How a small helical binder meets a bacterial Dps protein

The target is the DNA starvation/stationary phase protection protein (Dps) from Bacteria, one of a family that stores iron and shields DNA. The surface covered by the binder is built mostly from helices, with a short loop near the end of the chain. It has three characters side by side: a stretch of acidic side chains, a greasy patch with large aromatic rings, and a rim where basic groups stand close to acidic ones. Everything said here about structure and binding is a computed prediction, not a laboratory finding.

Target sequence: MATEKTIEHLNTLLADYMVYYQKLRNYHWNVKGHEFFKLHEKFEEGYLMTAEWADDIAERILALGGKPHSTMGEFVENARLNEETGTPNWREMVQNLVDDIQALNENSIDLIESAEEDRDRTTANVIDGIVDAQEENLWMYRTFLKD

Starting binder sequence: RDDLDDADEEDYQEFLELLRQYYENGGGNDDDDDDGDDGDDVRLENLTRRELFDIFWDEESEVLREFRRRRRARRRRARNSDSRDDRRRRRRRQ

Co-folded model of the target and the binder:
Amino acid sequence: MATEKTIEHLNTLLADYMVYYQKLRNYHWNVKGHEFFKLHEKFEEGYLMTAEWADDIAERILALGGKPHSTMGEFVENARLNEETGTPNWREMVQNLVDDIQALNENSIDLIESAEEDRDRTTANVIDGIVDAQEENLWMYRTFLKD
Amino acid sequence: RDDLDDADEEDYQEFLELLRQYYENGGGNDDDDDDGDDGDDVRLENLTRRELFDIFWDEESEVLREFRRRRRARRRRARNSDSRDDRRRRRRRQ
Repeated sequence: MATEKTIEHLNTLLADYMVYYQKLRNYHWNVKGHEFFKLHEKFEEGYLMTAEWADDIAERILALGGKPHSTMGEFVENARLNEETGTPNWREMVQNLVDDIQALNENSIDLIESAEEDRDRTTANVIDGIVDAQEENLWMYRTFLKD
Repeated sequence: RDDLDDADEEDYQEFLELLRQYYENGGGNDDDDDDGDDGDDVRLENLTRRELFDIFWDEESEVLREFRRRRRARRRRARNSDSRDDRRRRRRRQ
């Protein structure tokens, strides 16, 4: 019961991170202009780290006896995040990532708290590491927007 | 009021302060500069935030490592009632 609820949380978060992953690749491909050289690099760093986080989440699901979502259709259907379907400029790209990271971290903190109540320290530790990294990304992106 | 804006600004000012300390201490330069270029030509506060990150956000630098340490400690104090300190300590020991 508690383990099954944790698996559902992890699978929603996995789906969100796979949508977020592809959004970062989209933005890496499509960001333009001289001002955006650092953003181009940061979007790539972001999706490389996100791939590692998705792997960590999926492996945690397997360790708990669950089955991770495994198709692009499953990720899109189960994510709370939306795919990017437009052509945002760099400010819109960064604002969209800020909104996504805030949602990802809110969901992640809920999962951490639920896992701690169930004494599942391994799940809490895995997700906390991701939250810590994403809080720094959030600060960086919000700082870029203040220019 | 935007408490998040204040926290972001505090982090940014701390990053700037660490960069100042790095130039004063880490540079170790004898500063045989010709005419006081130290003062005005490259001032960190004159850079846009993107420019500052382009130049100084270096994943291998001691400045960024120290900034992360200080930011993490401040976040720890701010979240004491919801603290993840034990989880972070366990992760670091692994």

The starting binder has three helices. Helix 1 sets Asp8, Asp11 and Tyr12 against the target's Trp139, and Asp8 also forms a salt bridge with the target's Arg142. Helix 2 places Phe53 on the target's greasy patch of Trp139, Met140, Thr143 and Phe144, with Arg49 and Arg50 nearby. Helix 3 is rich in arginine and runs along the target's acids, including Glu135 and Glu136. This design is the first current lead.

1. A mutant carries R49N and R75Y. Arg49, on helix 2, packs against the target's Thr143, Lys146 and Asp147, with its charge near that of Lys146. Arg75, on helix 3, packs on the target's Glu135 and forms a salt bridge with it. Does the pair help?
Prediction: The mutant ranks far worse, and the current lead stays. The model finds no reliable pose, so no new contacts can be read. Tyr75 has no positive charge to offer Glu135, which may be part of the problem, but the two changes are not separated.

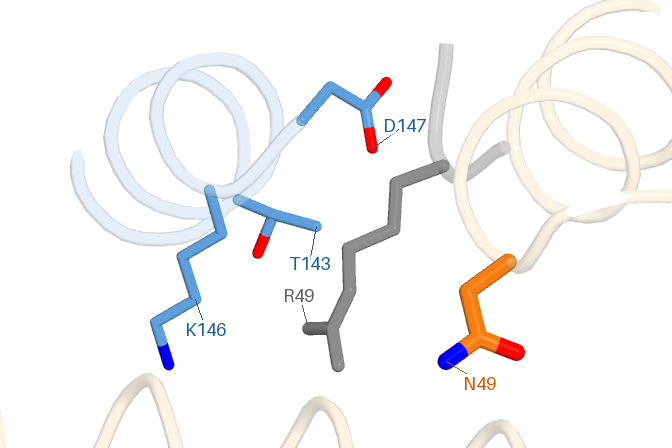
Close-up of R49N laid onto the earlier design's pose, with the old side chain gray, the new one orange and the target's Thr143, Lys146 and Asp147 blue. Here and below, any dashes link polar atoms that lie close in one sampled model; the text counts only contacts that most of the models share.

2. Now R49P is made alone. The Arg49 it replaces touches the target's Thr143, Lys146 and Asp147, and sits near the like charge of Lys146. What does proline do here?
Prediction: This mutant is less likely to bind, by the model, and the lead is unchanged. Its pose is too uncertain to show what Pro49 touches. A plausible reason is that proline is shorter than arginine and gives up some of its reach.

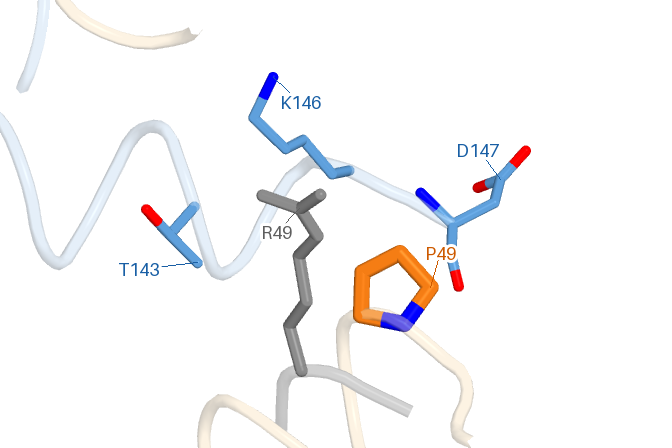
Close-up of R49P beside the target's Thr143, Lys146 and Asp147.

3. The next mutant combines F53S and E59K. Phe53, on helix 2, packs on the target's Trp139, Met140, Thr143 and Phe144. Glu59, in a loop, lies near the target's Glu45, a like charge. Does relieving that repulsion pay for the change at 53?
Prediction: The mutant is expected to reduce affinity sharply, and the lead is kept. No trustworthy contacts emerge for Ser53 or Lys59. Small, polar serine probably cannot fill the greasy space of a phenylalanine, though the effect of E59K is not isolated.

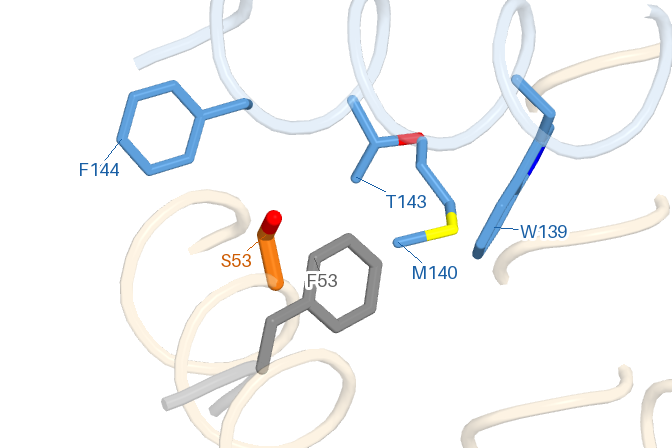
Close-up of F53S beside the target's Trp139, Met140, Thr143 and Phe144.

4. R68A trims a side chain on helix 3. Arg68 packs on the target's Glu136 and forms a salt bridge with it. Can alanine stand in?
Prediction: The change is predicted to be deleterious, so the lead remains as it was. The modelled pose is not dependable enough to list contacts for Ala68. Since this is a single change, the loss belongs to it, and the likely reason is that alanine has neither the charge nor the length to engage Glu136.

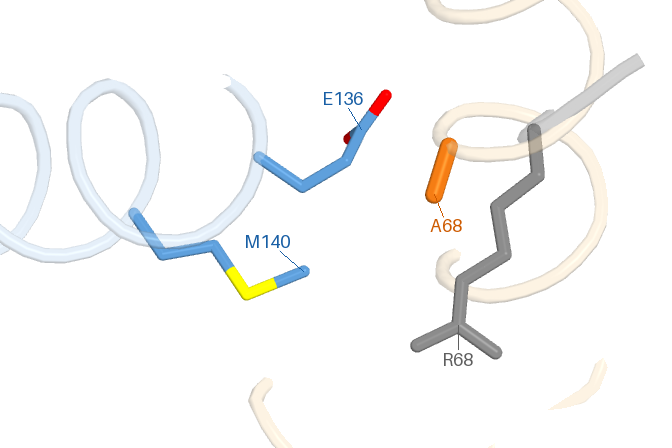
Close-up of R68A beside the target's Glu136 and Met140.

5. At the same position, R68K keeps the positive charge but changes the group that carries it. The starting point is again Arg68, packed on and salt-bridged to the target's Glu136. Is lysine a fair substitute?
Prediction: This mutant ranks better and becomes the current lead, now with Lys68. Lysine still packs on Glu136, although the salt bridge is no longer seen. The contacts therefore do not explain the gain; they show only that a long, positive side chain still fits.

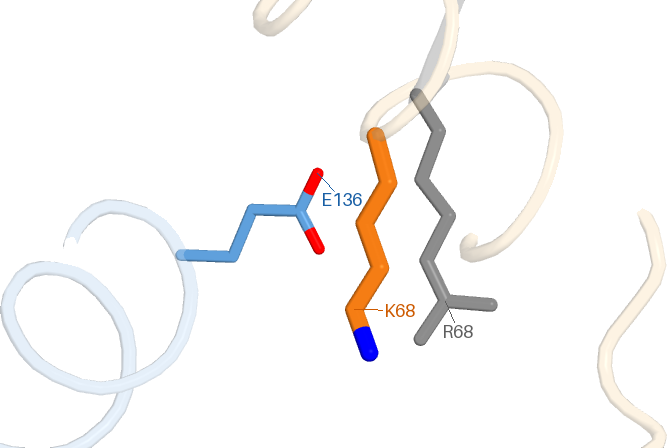
Close-up of R68K beside the target's Glu136.

6. Three changes arrive together: R49K, E59L and R72G. In the current lead, Arg49 packs on the target's Thr143 and Lys146, Glu59 lies against the target's Glu45 despite the like charge, and Arg72 packs on the target's Asp132 and salt-bridges Glu136. How does the trio fare?
Prediction: It ranks far worse, and the lead holds. None of the three new residues has a contact that can be trusted. Glycine has no side chain with which to meet the acids, so R72G is a reasonable suspect, but the mutant cannot single it out.

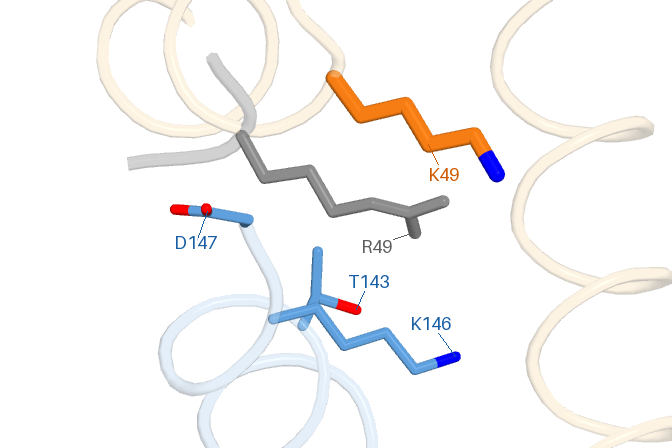
Close-up of R49K beside the target's Thr143, Lys146 and Asp147.

7. E9Y and R76N are paired. Glu9, on helix 1, makes only slight contact with the target's Lys146. Arg76, on helix 3, salt-bridges the target's Asp128 and Asp132 and packs on the latter. Is the exchange worthwhile?
Prediction: By the model, this mutant is much less likely to bind, and it is not carried forward. The new contacts are unresolved. Asparagine is polar but uncharged, so losing the positive charge between two aspartates may matter; E9Y could also contribute.

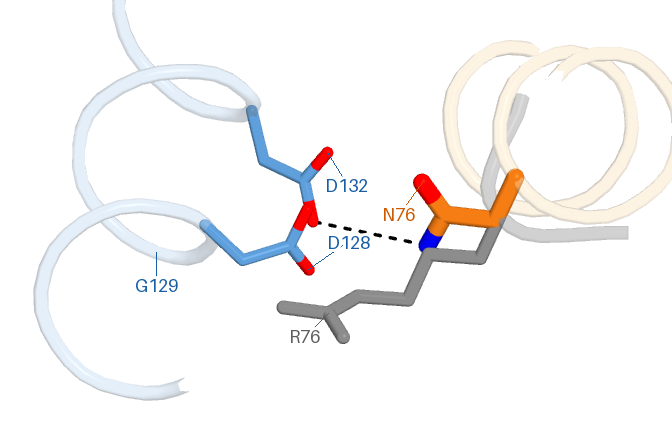
Close-up of R76N beside the target's Asp128, Gly129 and Asp132.

8. This mutant has D11T, F67Y and R71W. All three old residues pack on the target's Trp139. Arg71 also uses its side chain to hydrogen-bond the backbone of the target's Glu135, and lies near the like charge of Arg142. What follows from changing all three?
Prediction: The set is predicted to be strongly deleterious, and the lead stays in place. With no confident arrangement, the fate of each contact is unknown. Disturbing three neighbors of Trp139 at once is a likely cause, with no way to divide the blame.

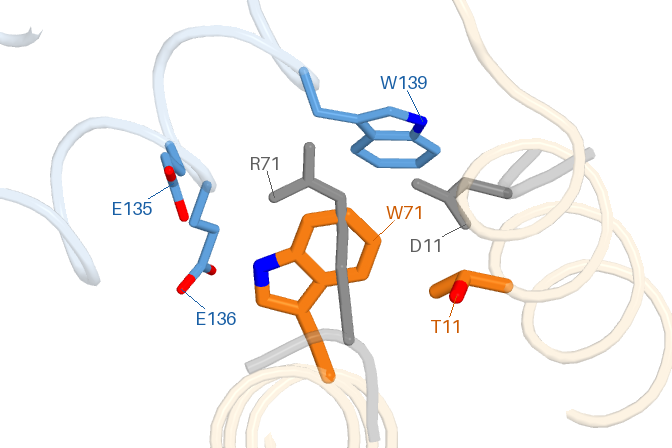
Close-up of R71W and D11T beside the target's Glu135, Glu136 and Trp139.

9. R49V, W57Y and K68R come next. Arg49 packs on the target's Thr143 and Lys146, and Lys68 on the target's Glu136. Trp57, in a loop, packs on the target's Lys38, Lys42, Met140, Tyr141 and Phe144, while its backbone hydrogen-bonds to Lys38 and Lys42. Does the mutant keep its hold?
Prediction: It ranks far below the current lead, which is retained. The model gives no firm contacts for the replacements. Tyrosine is smaller than tryptophan and may cover less of that broad patch, but all three changes share the result.

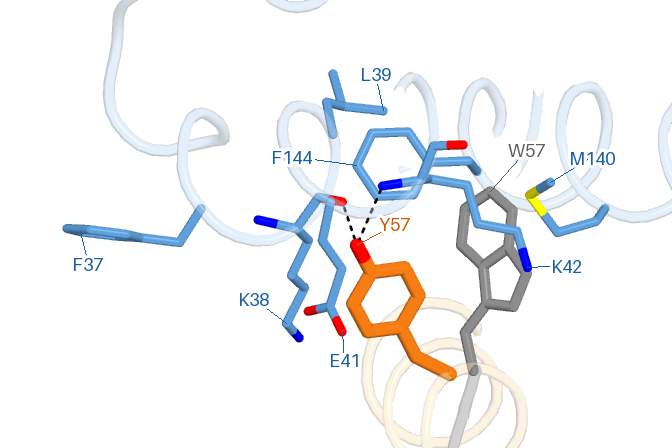
Close-up of W57Y beside the target's Phe37, Lys38, Leu39, Glu41, Lys42, Met140 and Phe144.

10. R1Q, D54Y and R71F are combined. Arg1, in a loop, has no steady contact with the target. Asp54, on helix 2, only grazes the target's Lys38 and Phe144. Arg71 hydrogen-bonds the backbone of the target's Glu135, packs on Trp139 and sits near Arg142. Better or worse?
Prediction: The mutant is expected to enhance affinity and becomes the current lead, with all three changes carried forward. Tyr54 packs on Lys38 and Phe144, and Phe71 on Glu135, Glu136 and Trp139; Gln1 still touches nothing steadily. Arg50 gains side-chain hydrogen bonds to the backbone of the target's Phe144 and Leu145, and Lys68 now packs on Met140. Added aromatic surface is a likely reason, though no single change earns the credit.

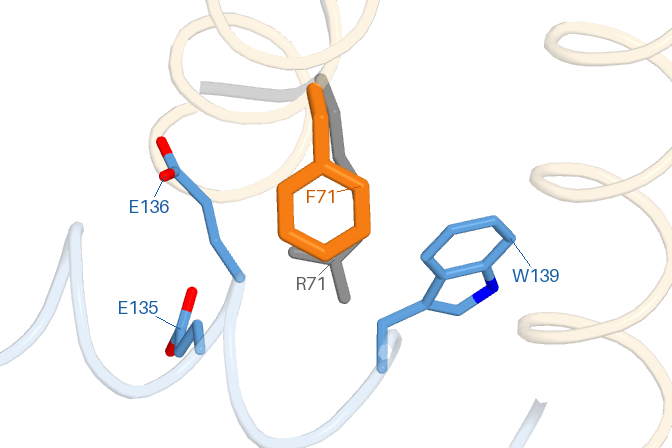
Close-up of R71F beside the target's Glu135, Glu136 and Trp139.

11. R79K is a single change on helix 3. Arg79 forms salt bridges with the target's Asp128, Asp132 and Glu135. Does it matter which basic residue stands here?
Prediction: The change is predicted to be about neutral, and the lead is not replaced. Lys79 makes only light contact with Asp128 and Asp132. Nearby, Arg72 shifts its packing from Asp132 to Glu136, and Arg76 loses its salt bridge with Asp132. Keeping the positive charge may be enough here, even with weaker contacts.

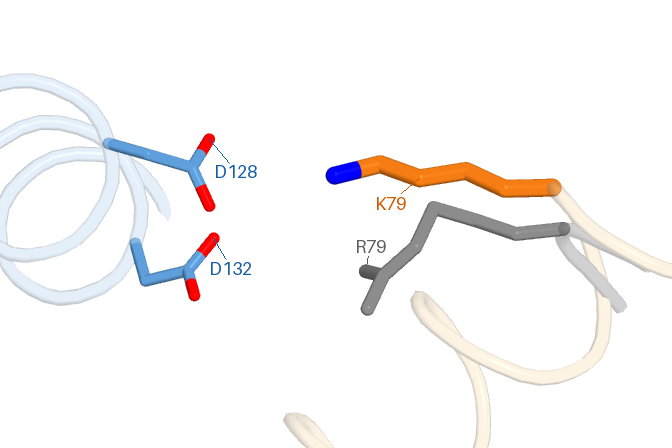
Close-up of R79K beside the target's Asp128 and Asp132, with the old binder laid onto the new pose.

12. R49K and R76L are tried together. Arg49 now packs on the target's Lys146, a like charge. Arg76 salt-bridges the target's Asp128 and Asp132 and packs on Asp132. What is the net effect?
Prediction: The mutant ranks worse, leaving the lead as it was. Lys49 and Leu76 make only faint contact, with the target's Asp147 and Asp132 respectively. Arg50 gains a salt bridge with Glu35 but loses its hydrogen bond to the Leu145 backbone, while the side chain of Tyr54 reaches the backbone of His34. Uncharged leucine is probably a poor partner for two aspartates, but R49K shares the outcome.

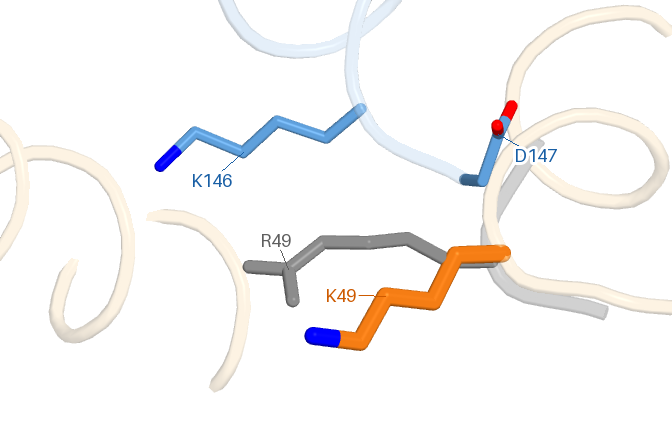
Close-up of R49K beside the target's Lys146 and Asp147.

13. The changes are E59Y, K68R and R76H. Glu59 sits near the target's Glu45, a like charge. Lys68 packs on the target's Glu136 and Met140, and Arg76 salt-bridges Asp128 and Asp132. Can this mutant beat the lead?
Prediction: No; it is less likely to bind, by the model. Tyr59 finds no steady contact. Arg68 forms a salt bridge with Glu136 but drops Met140, and His76 hydrogen-bonds both aspartates in place of the salt bridges. Arg50 also loses its bond to the Leu145 backbone. A weaker charge match at 76 could contribute, but the changes are not separated.

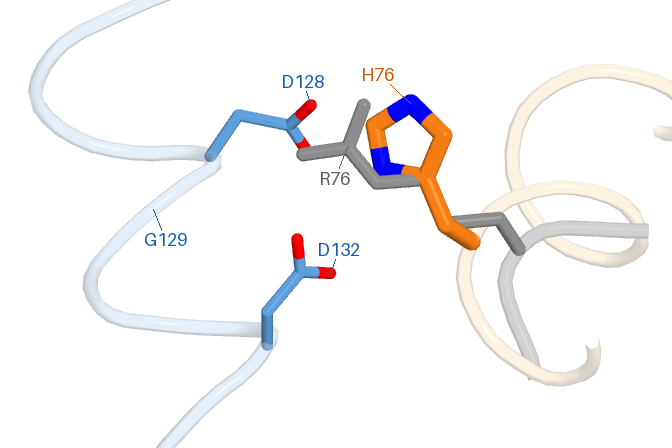
Close-up of R76H beside the target's Asp128, Gly129 and Asp132.

14. F15L alters helix 1 alone. Phe15 packs on the target's Trp139. Is the ring needed?
Prediction: Not clearly: the mutant ranks about level with the lead, which stays. Leu15 hardly reaches Trp139, and Arg50 loses its hydrogen bond to the Leu145 backbone. Other binder residues also cover Trp139, which may be why so little changes.

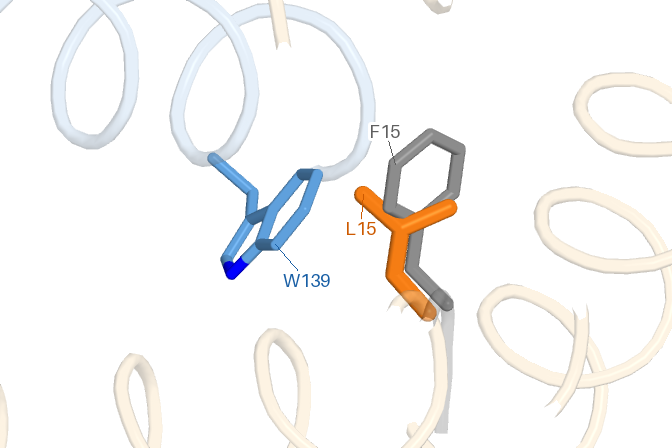
Close-up of F15L beside the target's Trp139.

15. R49N and F71L are joined. Arg49 packs on the target's Lys146, and Phe71 on the target's Glu135, Glu136 and Trp139. Is a smaller greasy residue enough at 71?
Prediction: This mutant is expected to reduce affinity by a large margin, so the lead is kept. Asn49 still packs on Lys146, and Leu71 on Glu136 and Trp139, but not Glu135. Asp8 and Tyr12 lose their packing on Trp139, and the Asp8 backbone loses its hydrogen bond there. New salt bridges from Glu9 to Lys146 and from Arg50 to Glu35 do not make up for this. The weakened hold on Trp139 is a likely reason; which change causes it is unknown.

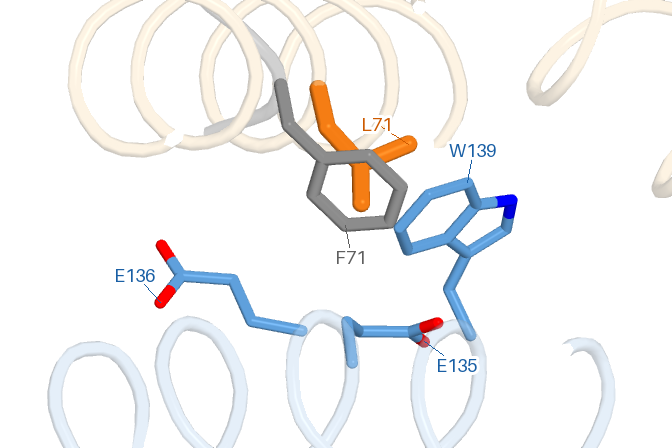
Close-up of F71L beside the target's Glu135, Glu136 and Trp139.

16. R49P is paired with F53L. Arg49 packs on the target's Lys146 despite the like charge, and Phe53 on the target's Trp139, Met140, Thr143 and Phe144. What happens on the present background?
Prediction: The mutant ranks better and becomes the current lead, with both changes kept. Pro49 packs on Lys146. Leu53 keeps Met140, Thr143 and Phe144 but gives up Trp139. Thr48 now packs on Asp147, the Arg50 backbone bonds to that of Lys146, and the Tyr54 side chain reaches the His34 backbone. These added contacts may explain the gain. R49P alone did poorly on the starting design, so its value may depend on its surroundings or on F53L.

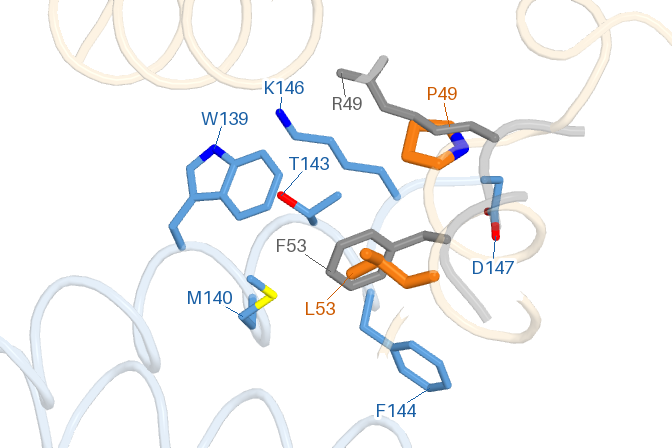
Close-up of F53L and R49P beside the target's Trp139, Met140, Thr143, Phe144, Lys146 and Asp147.

17. Q94L changes the last residue of the binder, in a loop. Gln94 has no steady contact with the target. Does a greasy end help?
Prediction: The change is predicted to be neutral, and the lead stands. Leu94 finds no steady contact either, which fits the lack of effect.

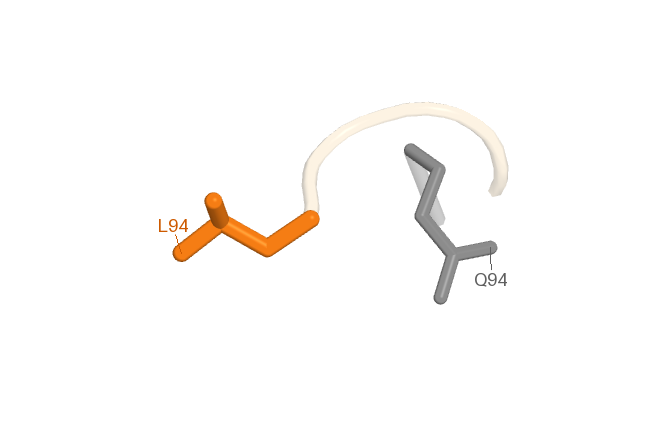
Close-up of Q94L, with no target residue close enough to be drawn.

18. R50E reverses a charge on helix 2. Arg50 packs on the target's Trp90, Phe144 and Asp147, salt-bridges Asp147, and hydrogen-bonds the backbone of Phe144 and Leu145 through its side chain. Its own backbone bonds to that of Lys146, and its charge lies near Arg91. Would an acid do better?
Prediction: The mutant ranks worse and is not adopted. Glu50 keeps its packing on Phe144 and the backbone bond to Lys146, but now sits near the like charges of Glu35 and Asp147. That repulsion, with the loss of the salt bridge, is the likely reason.

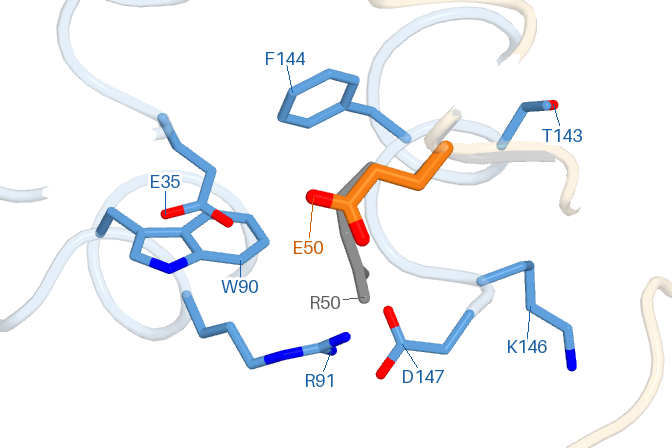
Close-up of R50E beside the target's Glu35, Trp90, Arg91, Thr143, Phe144, Lys146 and Asp147.

The best design overall is therefore the lead set by R49P and F53L, which also carries R68K, R1Q, D54Y and R71F. It ranks far better than the starting design, and its modelled interface is confident.

Final binder sequence: QDDLDDADEEDYQEFLELLRQYYENGGGNDDDDDDGDDGDDVRLENLTPRELLYIFWDEESEVLREFKRRFRARRRRARNSDSRDDRRRRRRRQ

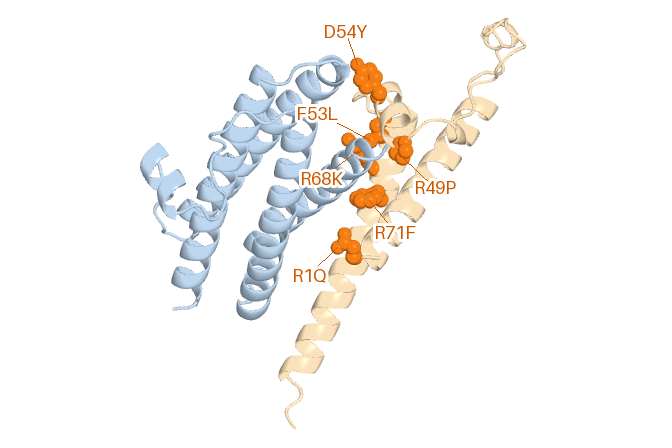
The whole final complex, with the target pale blue, the binder pale orange, and the side chains that differ from the start shown as orange spheres.

What this target wants from a binder

The predictions favor a binder that matches each part of the surface in kind. Along helix 3, positions 72, 75, 76 and 79 face the target's Asp128, Asp132, Glu135 and Glu136, and call for long, positive side chains. Lysine is tolerated at 79. At 76, asparagine, leucine and histidine all appear in losing mutants, though never alone. Position 68 favors lysine over arginine on the starting design, while alanine does poorly.

The target's Trp139 is covered by Asp8, Asp11, Tyr12, Phe15, Phe67 and Phe71. Phenylalanine at 71 belongs to an improved mutant; tryptophan and leucine there appear only in losing combinations. Position 15 is more forgiving. Around Met140, Thr143 and Phe144, a greasy residue suits position 53, where leucine joins a gain and serine a large loss. Tyr54 and Trp57 extend this cover toward the target's Lys38 and Lys42.

Arg50 is best kept positive, since glutamate there brings like charges together near Glu35 and Asp147. Position 49 depends on context: proline loses alone but takes part in a later gain, while asparagine, lysine and valine appear only in losing groups. Glu59 remains unresolved, because every replacement came with other changes. The main things to avoid are removing positive charge opposite the target's acids, putting small polar residues on its greasy patch, and disturbing several neighbors of Trp139 at once.